Tuning a nanobody against a bacterial YjdM domain

The starting design is a nanobody that lays its third binding loop, CDR3, and part of its framework against a bacterial YjdM C-terminal domain-containing protein. All structures and binding outcomes here are computed, and none has been measured.

Target sequence: MAEDRRVWKDAFGNELKDGDSVTAIKDLKVRGSSSVVKVGTKVKNIRLSEGDHDIDCKIEGFGAMQLKSEYIKKA

Starting nanobody: EVQLVESGGGLVQAGGSLRLSCAASGRTFSTYTMGWFRQAPGKERTFVARISGSDGSTYYADSVKGRFTISRDNAKNTVYLQMNSLKPEDTAIYYCAADPPGYASPSYAYWGQGTQVTVSS

Backbone model:
């Protein structure tokens, strides 16, 4: 059955799927924190989201976070 | 400082059209990602559409593709959501939201108060 589903893509056009690993491609500010998610930070086991952002994830040192797909690259 | 005020909601019959407006105030509006979200009674808020401040790229939820169009008018500091071919399942409170570029965070930085859209059969 063909479905008209959203396709999540990283900043380079690579398709993303639940469970993928990704890497931040720029420093990302975090509201409420003096620390930033540095470029090159690896993020494992992502979950695609239809919520406020594109990706639900957990980032070591920051906890549960949400990312826009334009700031990441598939590992 | 960004402030967002939605308007244009209302009651409409299925198959009809509505145009929502989101008036933004602030000098850096053109660099913000602007989005529309909706929340139906008893459900979580879900993404509808967004327009990137960097290159004007648009993104849509699959449930609204081909029916809804997001656009922006820099001269009026306003973002629009043209909603065509409306269905009862589009009934929700619609929120405008804005986020500056380069954030990893749980939510958008600014939110409007919402405007009710009700689609009757």
């Amino acid at each position: 059955m063909a479905e008209d589903r959203r396709v999540w893509k990283d900043a380079f056009g690579n398709e993303l799927k639940d469970g993928d690993s990704v890497t931040a491609i720029k420093d990302l500010k975090v509201r409420g924190s003096s620390s930033v998610v540095k470029v090159g930070t690896k993020v494992k086991n992502i979950r695609l989201s239809e919520g406020d952002h594109d990706i639900d994830c957990k980032i070591e040192g920051f906890g549960a976070m949400q990312l826009k797909s334009e700031y990441i690259k598939k590992a | 400082e960004v402030q967002l005020v939605e308007s244009g909601g209302g009651l409409v019959q299925a198959g009809g059209s509505l145009r929502l407006s989101c008036a933004a105030s602030g000098r850096t509006f053109s660099t913000y990602t602007m989005g529309w979200f909706r929340q139906a009674p008893g459900k979580e808020r879900t993404f509808v559409a967004r327009i990137s401040g960097s290159d004007g790229s648009t993104y849509y939820a699959d449930s609204v593709k081909g029916r809804f169009t997001i656009s922006r008018d820099n001269a009026k500091n306003t973002v629009y959501l043209q909603m065509n071919s409306l269905k009862p399942e589009d009934t929700a409170i619609y929120y405008c939201a804005a986020d500056p570029p380069g954030y990893a965070s749980p939510s958008y930085a600014y939110w409007g108060q919402g405007t009710q859209v009700t689609v009757s059969s």

Numbering runs sequentially along each chain, without an antibody scheme. CDR3 makes backbone hydrogen bonds to target K29 and Q66, while the nanobody's F37, R45 and W111 gather around target D52. Each mutant is built on the template, the best design so far.

What does D99N do to an aspartate that forms salt bridges with target R31 and K68? It is predicted to diminish binding. No reliable pose emerges, suggesting that the negative charge helps hold the loop against these basic residues.

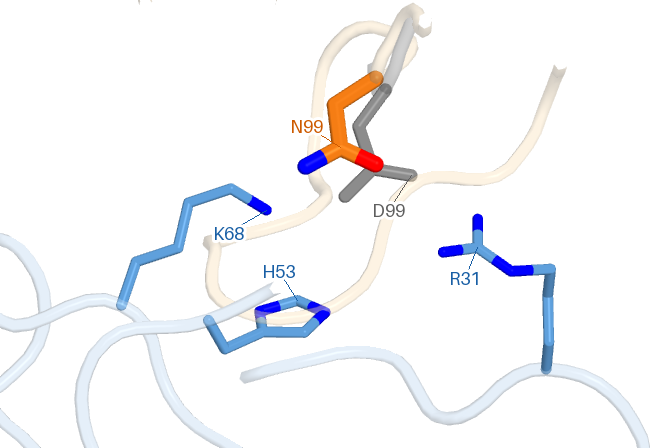
D99N overlaid on the earlier pose near target R31, H53 and K68, with the old side chain gray, the new one orange and target residues blue. Dashes in these pictures mark polar contacts in a single prediction; the text follows the consensus of the predictions, so the two can differ.

What about P100M and P106Y, replacing one proline that grazes target R31 and another that grazes target D52, H53 and Q66? Predicted affinity is far higher, and this becomes the template. The nanobody shifts, giving up several framework contacts. The M100 backbone bonds to target K68, while Y106 rests on target H53, D54 and K68 and hydrogen-bonds to D54. The tyrosine plausibly fills space that proline could not, though either mutation may contribute.

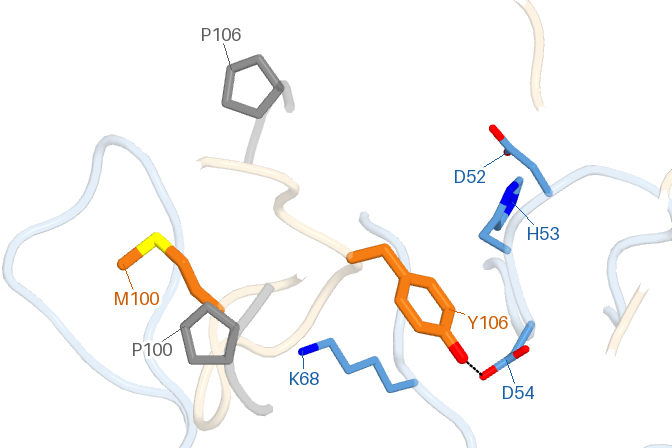
P100M and P106Y near target D52, H53, D54 and K68, with the old binder overlaid on the new pose.

How does Y106R fare in that niche between target H53, D54 and K68? It is a far poorer predicted binder. The pose shifts and the arginine meets target A64 instead, perhaps because its charge sits badly beside K68.

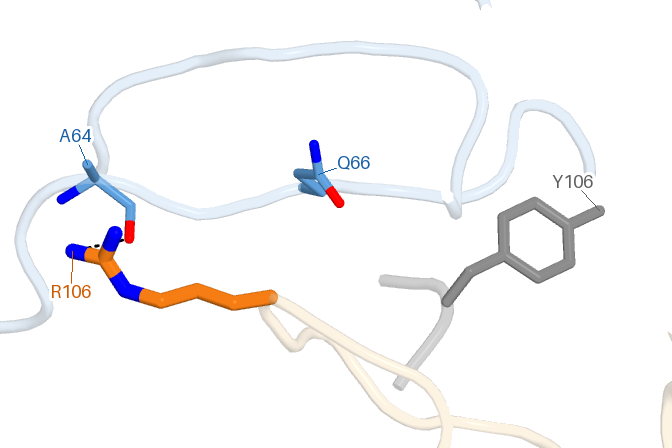
Y106R near target A64 and Q66, with the old binder overlaid on the new pose.

What if S105T alters the serine lying against target Q66, while Y106P returns proline to the tyrosine's niche? The calculation disfavors the pair. Threonine still meets Q66 and proline touches target H53 and K68, but its lack of contact with D54 may explain the decline.

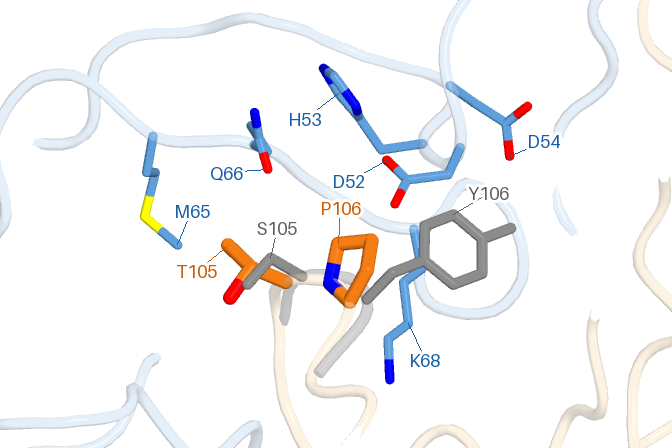
S105T and Y106P near target H53, D54, Q66 and K68.

In CDR2, what comes of Y59H, at a tyrosine that touches target R6 and bonds to the backbone of target E50 and G51? It is predicted to boost binding and joins the template. Histidine keeps the R6 contact and the G51 bond. With nothing new gained, the contacts do not explain the improvement.

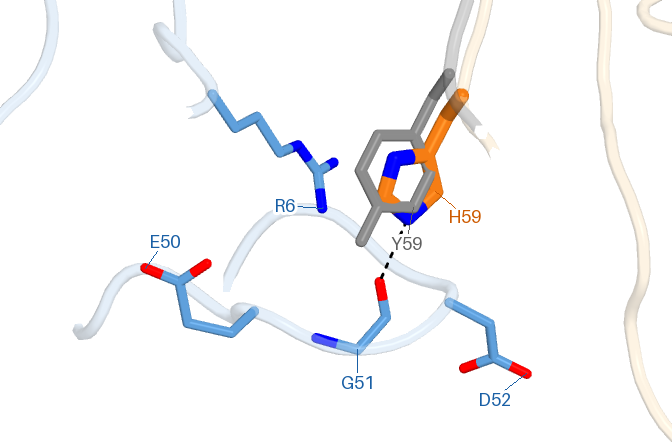
Y59H near target R6, E50, G51 and D52.

What happens when Y106A removes the ring lying against target H53, D54 and K68? Predicted affinity is far lower. The mutant has no dependable placement, probably because a methyl group supplies neither the broad surface nor the hydrogen bond.

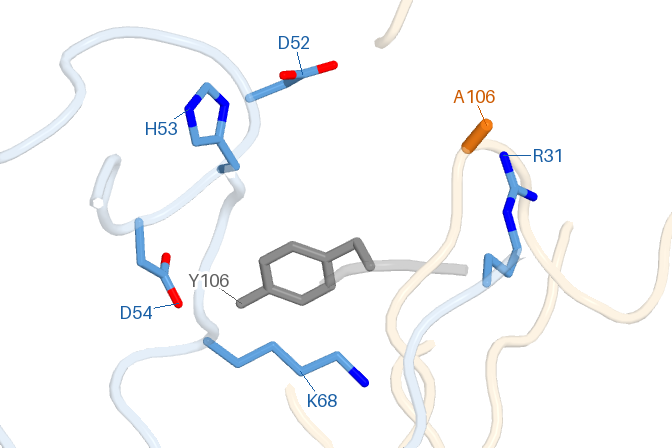
Y106A overlaid on the earlier pose near target H53, D54 and K68.

How about a smaller ring in that niche, Y106H, together with S105P beside target Q66? The calculation strongly disfavors this mutant and cannot place it with confidence. Histidine may fall short of target D54, or proline may distort the loop.

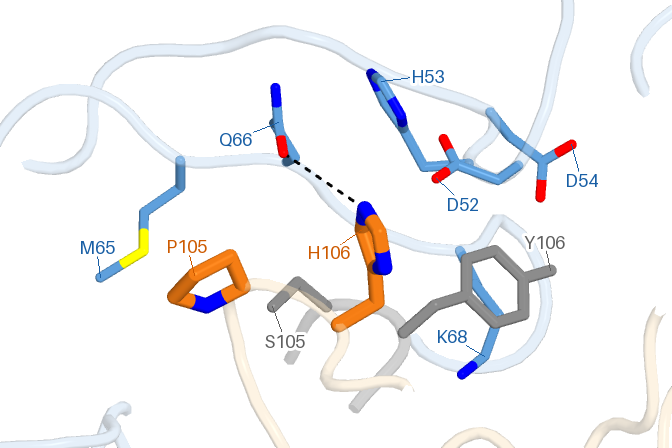
S105P and Y106H with target H53, D54, Q66 and K68.

What follows from R50S and Y106F, which change a salt-bridge partner and a hydrogen-bond partner of target D54? The result is a far poorer predicted binder with an uncertain pose. Losing both polar links to one aspartate is a likely cause, though their shares cannot be separated.

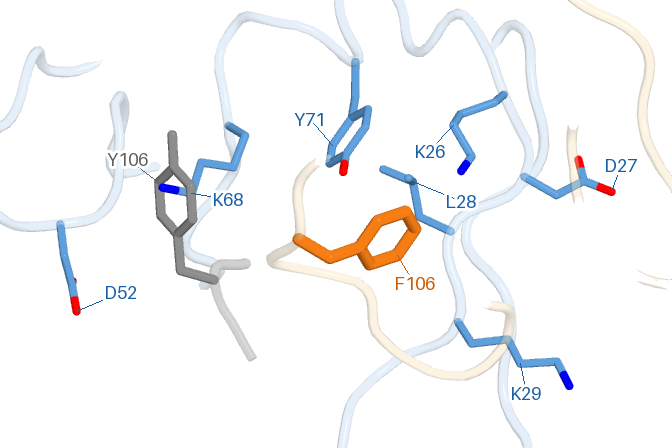
Y106F with target residues including K29, D52, K68 and Y71.

Nanobody Y103 lies on target K29 and R31, and A104 touches target L28 while pairing with the backbone of K29 and K68, so what do Y103R and A104E do? They are predicted to diminish binding sharply, leaving no trustworthy pose. Arginine would face positive neighbors and glutamate a greasy leucine, both plausible mismatches.

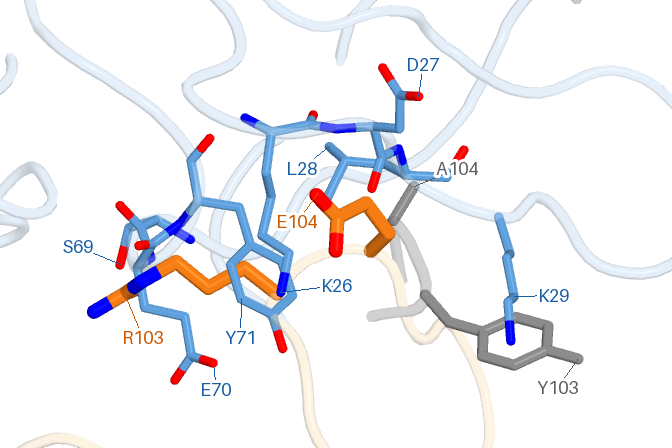
Y103R and A104E overlaid on the earlier pose near target L28, K29 and Y71.

What about S52R, at a serine just brushing target E70, with G102L, at a glycine whose backbone bonds to target K29 and Y71? The calculation favors the pair, and both enter the template. R52 forms a salt bridge with target D54, bonds to S69 and leans on E70. L102 keeps the backbone bonds and adds packing against target K26 and Y71. Either set of contacts could account for the gain.

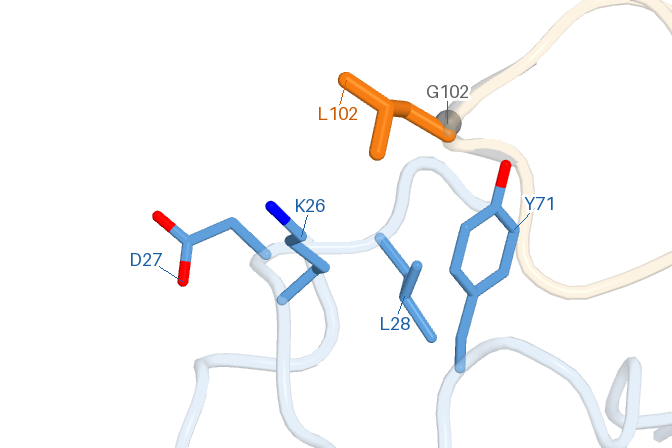
G102L near target K26, D27, L28 and Y71.

How do P101A, at a proline skimming target K68 and Y71, and A104L, at the alanine on target L28, work together? Predicted affinity is lower. Leucine reaches a hydrophobic cluster of target L28, V30, V37, I59, M65 and L67, so the contacts give no obvious reason. It may crowd the site, or the loop may miss the proline's stiffness.

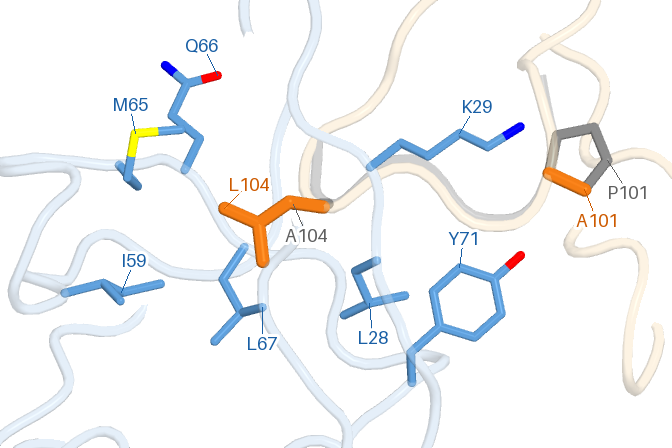
P101A and A104L near target L28, I59, M65, L67 and Y71.

Does G53A matter, at a glycine with no lasting target contact? Predicted affinity is about the same, and the template stays. Alanine finds no steady partner either, which probably explains the indifference.

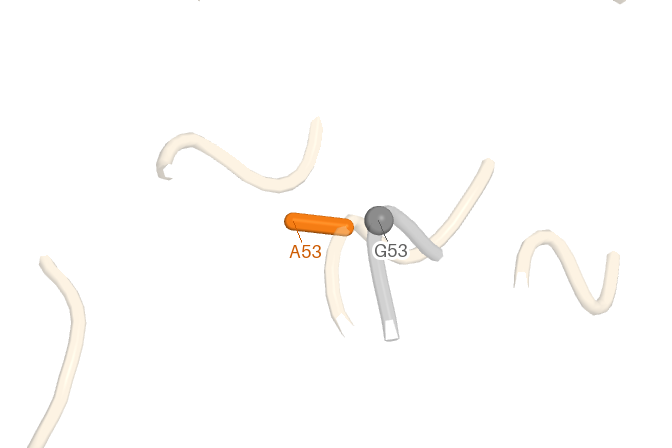
G53A, with no target residue close enough to draw.

Does T33S matter, at a CDR1 threonine that now only grazes target E70? The calculation has no real preference, so threonine remains. Serine makes the same glancing contact, suggesting that the methyl group adds little.

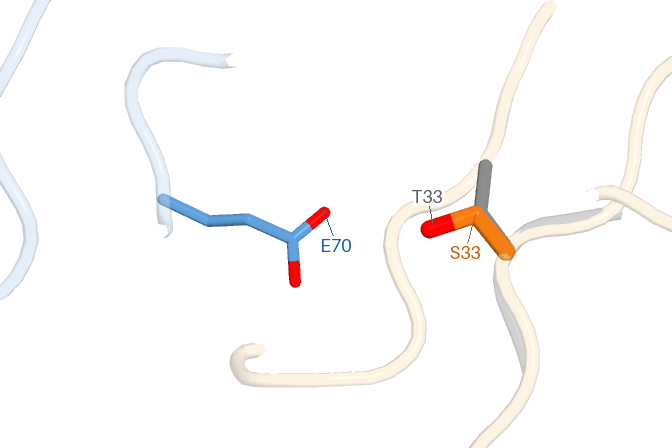
T33S near target E70.

What if Y103R replaces the ring on target K29 and R31, while Y106F removes the hydroxyl bonded to target D54? Predicted affinity is far lower. Neither new residue holds a steady contact, and nanobody A104 leaves target L28. Charge repulsion, the missing hydrogen bond or both may dislodge the loop.

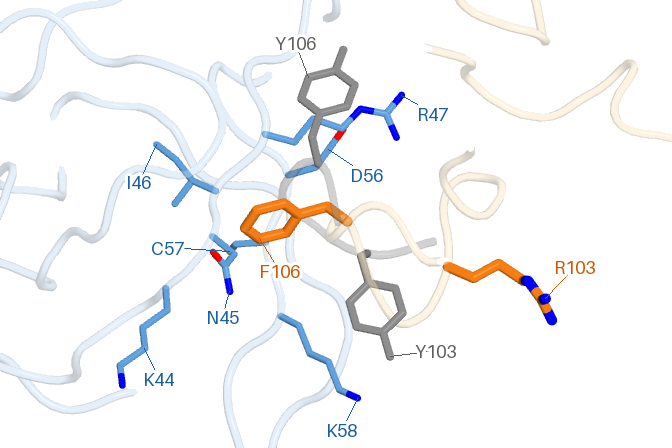
Y103R and Y106F near target K44, R47, D56 and K58, with the old binder overlaid on the new pose.

What is the effect of M100N, where the backbone bonds to target K68, combined with A104R beside target L28? This is a far poorer predicted binder, with no convincing pose. A long, charged arginine probably suits the hydrophobic site badly, although losing methionine may also count.

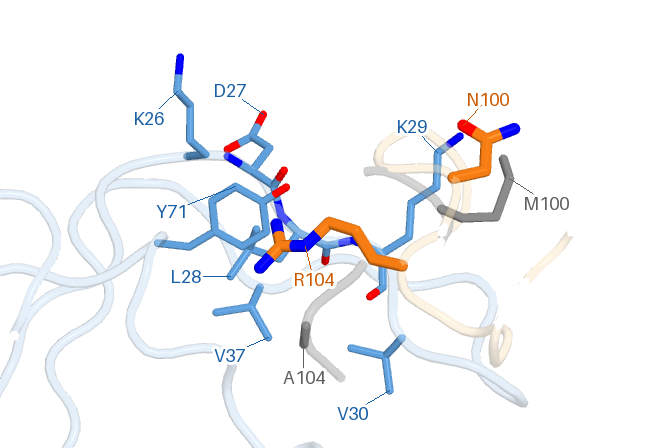
M100N and A104R overlaid on the earlier pose near target L28, K29, V30 and V37.

How does the design respond to H59Y, restoring tyrosine against target R6, plus Y103H, shrinking the ring on target K29 and R31? The calculation disfavors it. Y59 keeps R6 and bonds to the target G51 backbone, while H103 loses R31. Both may contribute, since histidine was already preferred at 59 and the smaller ring at 103 covers less surface.

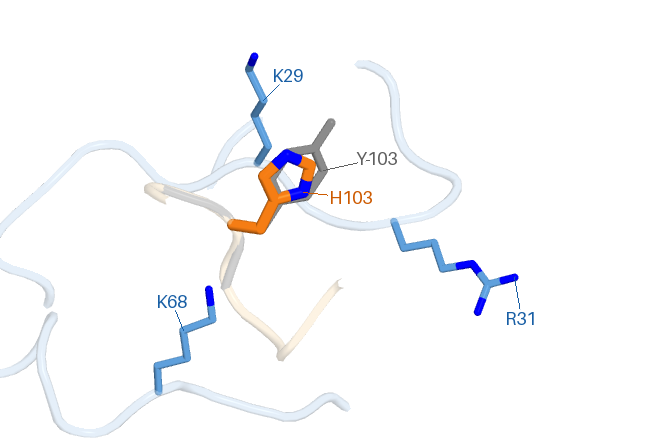
Y103H near target K29, R31 and K68.

What about R52W, at the arginine engaging target D54, S69 and E70, with A104S next to target L28? The pair is predicted to diminish binding greatly. Tryptophan lies against S69 and E70 without the salt bridge or hydrogen bond, and serine keeps its backbone bonds but loses L28. Each site seems to lose the chemistry that suited it.

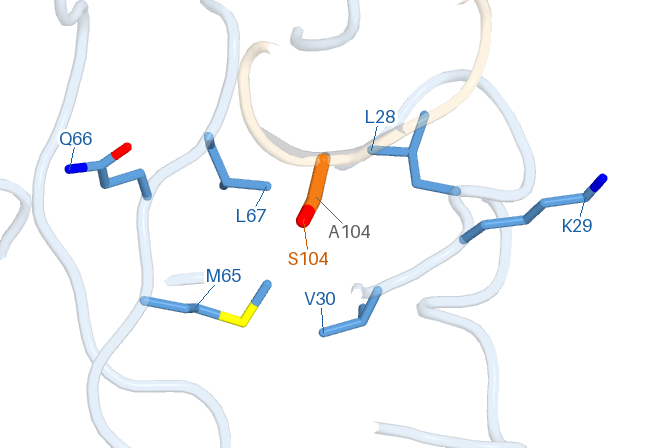
A104S near target L28, K29, V30 and L67.

What happens with L102I, at the leucine against target K26 and Y71, and S105Y, at the serine on target Q66? Predicted affinity is lower. Y105 adds contacts with target V30 and the R31 backbone, but I102 rests on target K29 and gives up K26 and Y71. Isoleucine's branch near the backbone may fit less well, or the tyrosine may be too bulky.

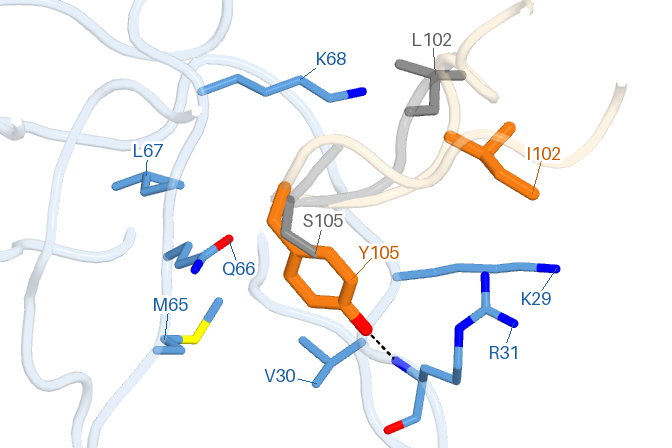
L102I and S105Y near target K29, V30, R31 and Q66.

And what does S105V alone do to the serine on target Q66? Predicted binding is essentially unchanged, so serine stays. Valine makes the same contact, implying that the hydroxyl is dispensable. Because valine resembles threonine in shape, this also hints that proline caused the earlier decline with S105T and Y106P.

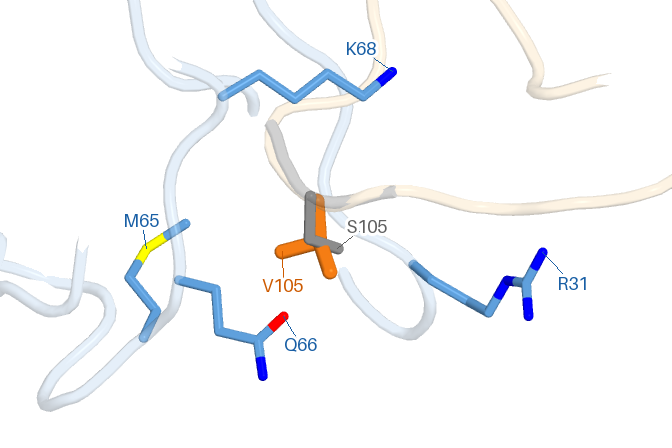
S105V near target R31, M65, Q66 and K68.

The best design carries S52R, Y59H, P100M, G102L and P106Y. It is a far better predicted binder than the start, with a confidently modelled interface.

Final nanobody: EVQLVESGGGLVQAGGSLRLSCAASGRTFSTYTMGWFRQAPGKERTFVARIRGSDGSTHYADSVKGRFTISRDNAKNTVYLQMNSLKPEDTAIYYCAADMPLYASYSYAYWGQGTQVTVSS

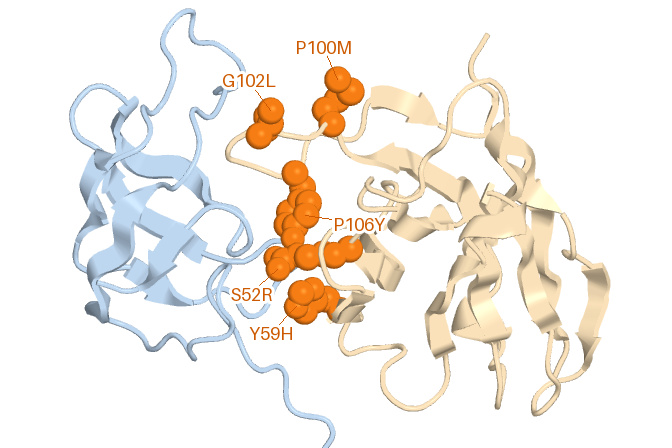
The whole final complex, with the target pale blue, the binder pale orange and side chains that differ from the start as orange spheres.

Against this target, the predictions favor a CDR3 whose backbone bonds to target K29, K68 and Y71, with side chains fitted around that grip. They prefer tyrosine at nanobody position 106, offering a ring to target H53 and K68 and a hydroxyl to D54. They also favor an acid at 99 facing target K68 and, on the evidence of paired mutations, leucine at 102, tyrosine at 103 and a small, nonpolar alanine at 104. In CDR2, the favored arrangement has arginines at 50 and 52 reaching target D54, and histidine at 59 against target R6.

Nanobody positions 33, 53 and 105 tolerate the modest single changes tried. The predictions argue against replacing Y106, removing the partners of target D54, or putting charge at nanobody positions 103 and 104. Extra bulk also calls for caution, since mutants that add contacts at 104 or 105 can still be poorer predicted binders.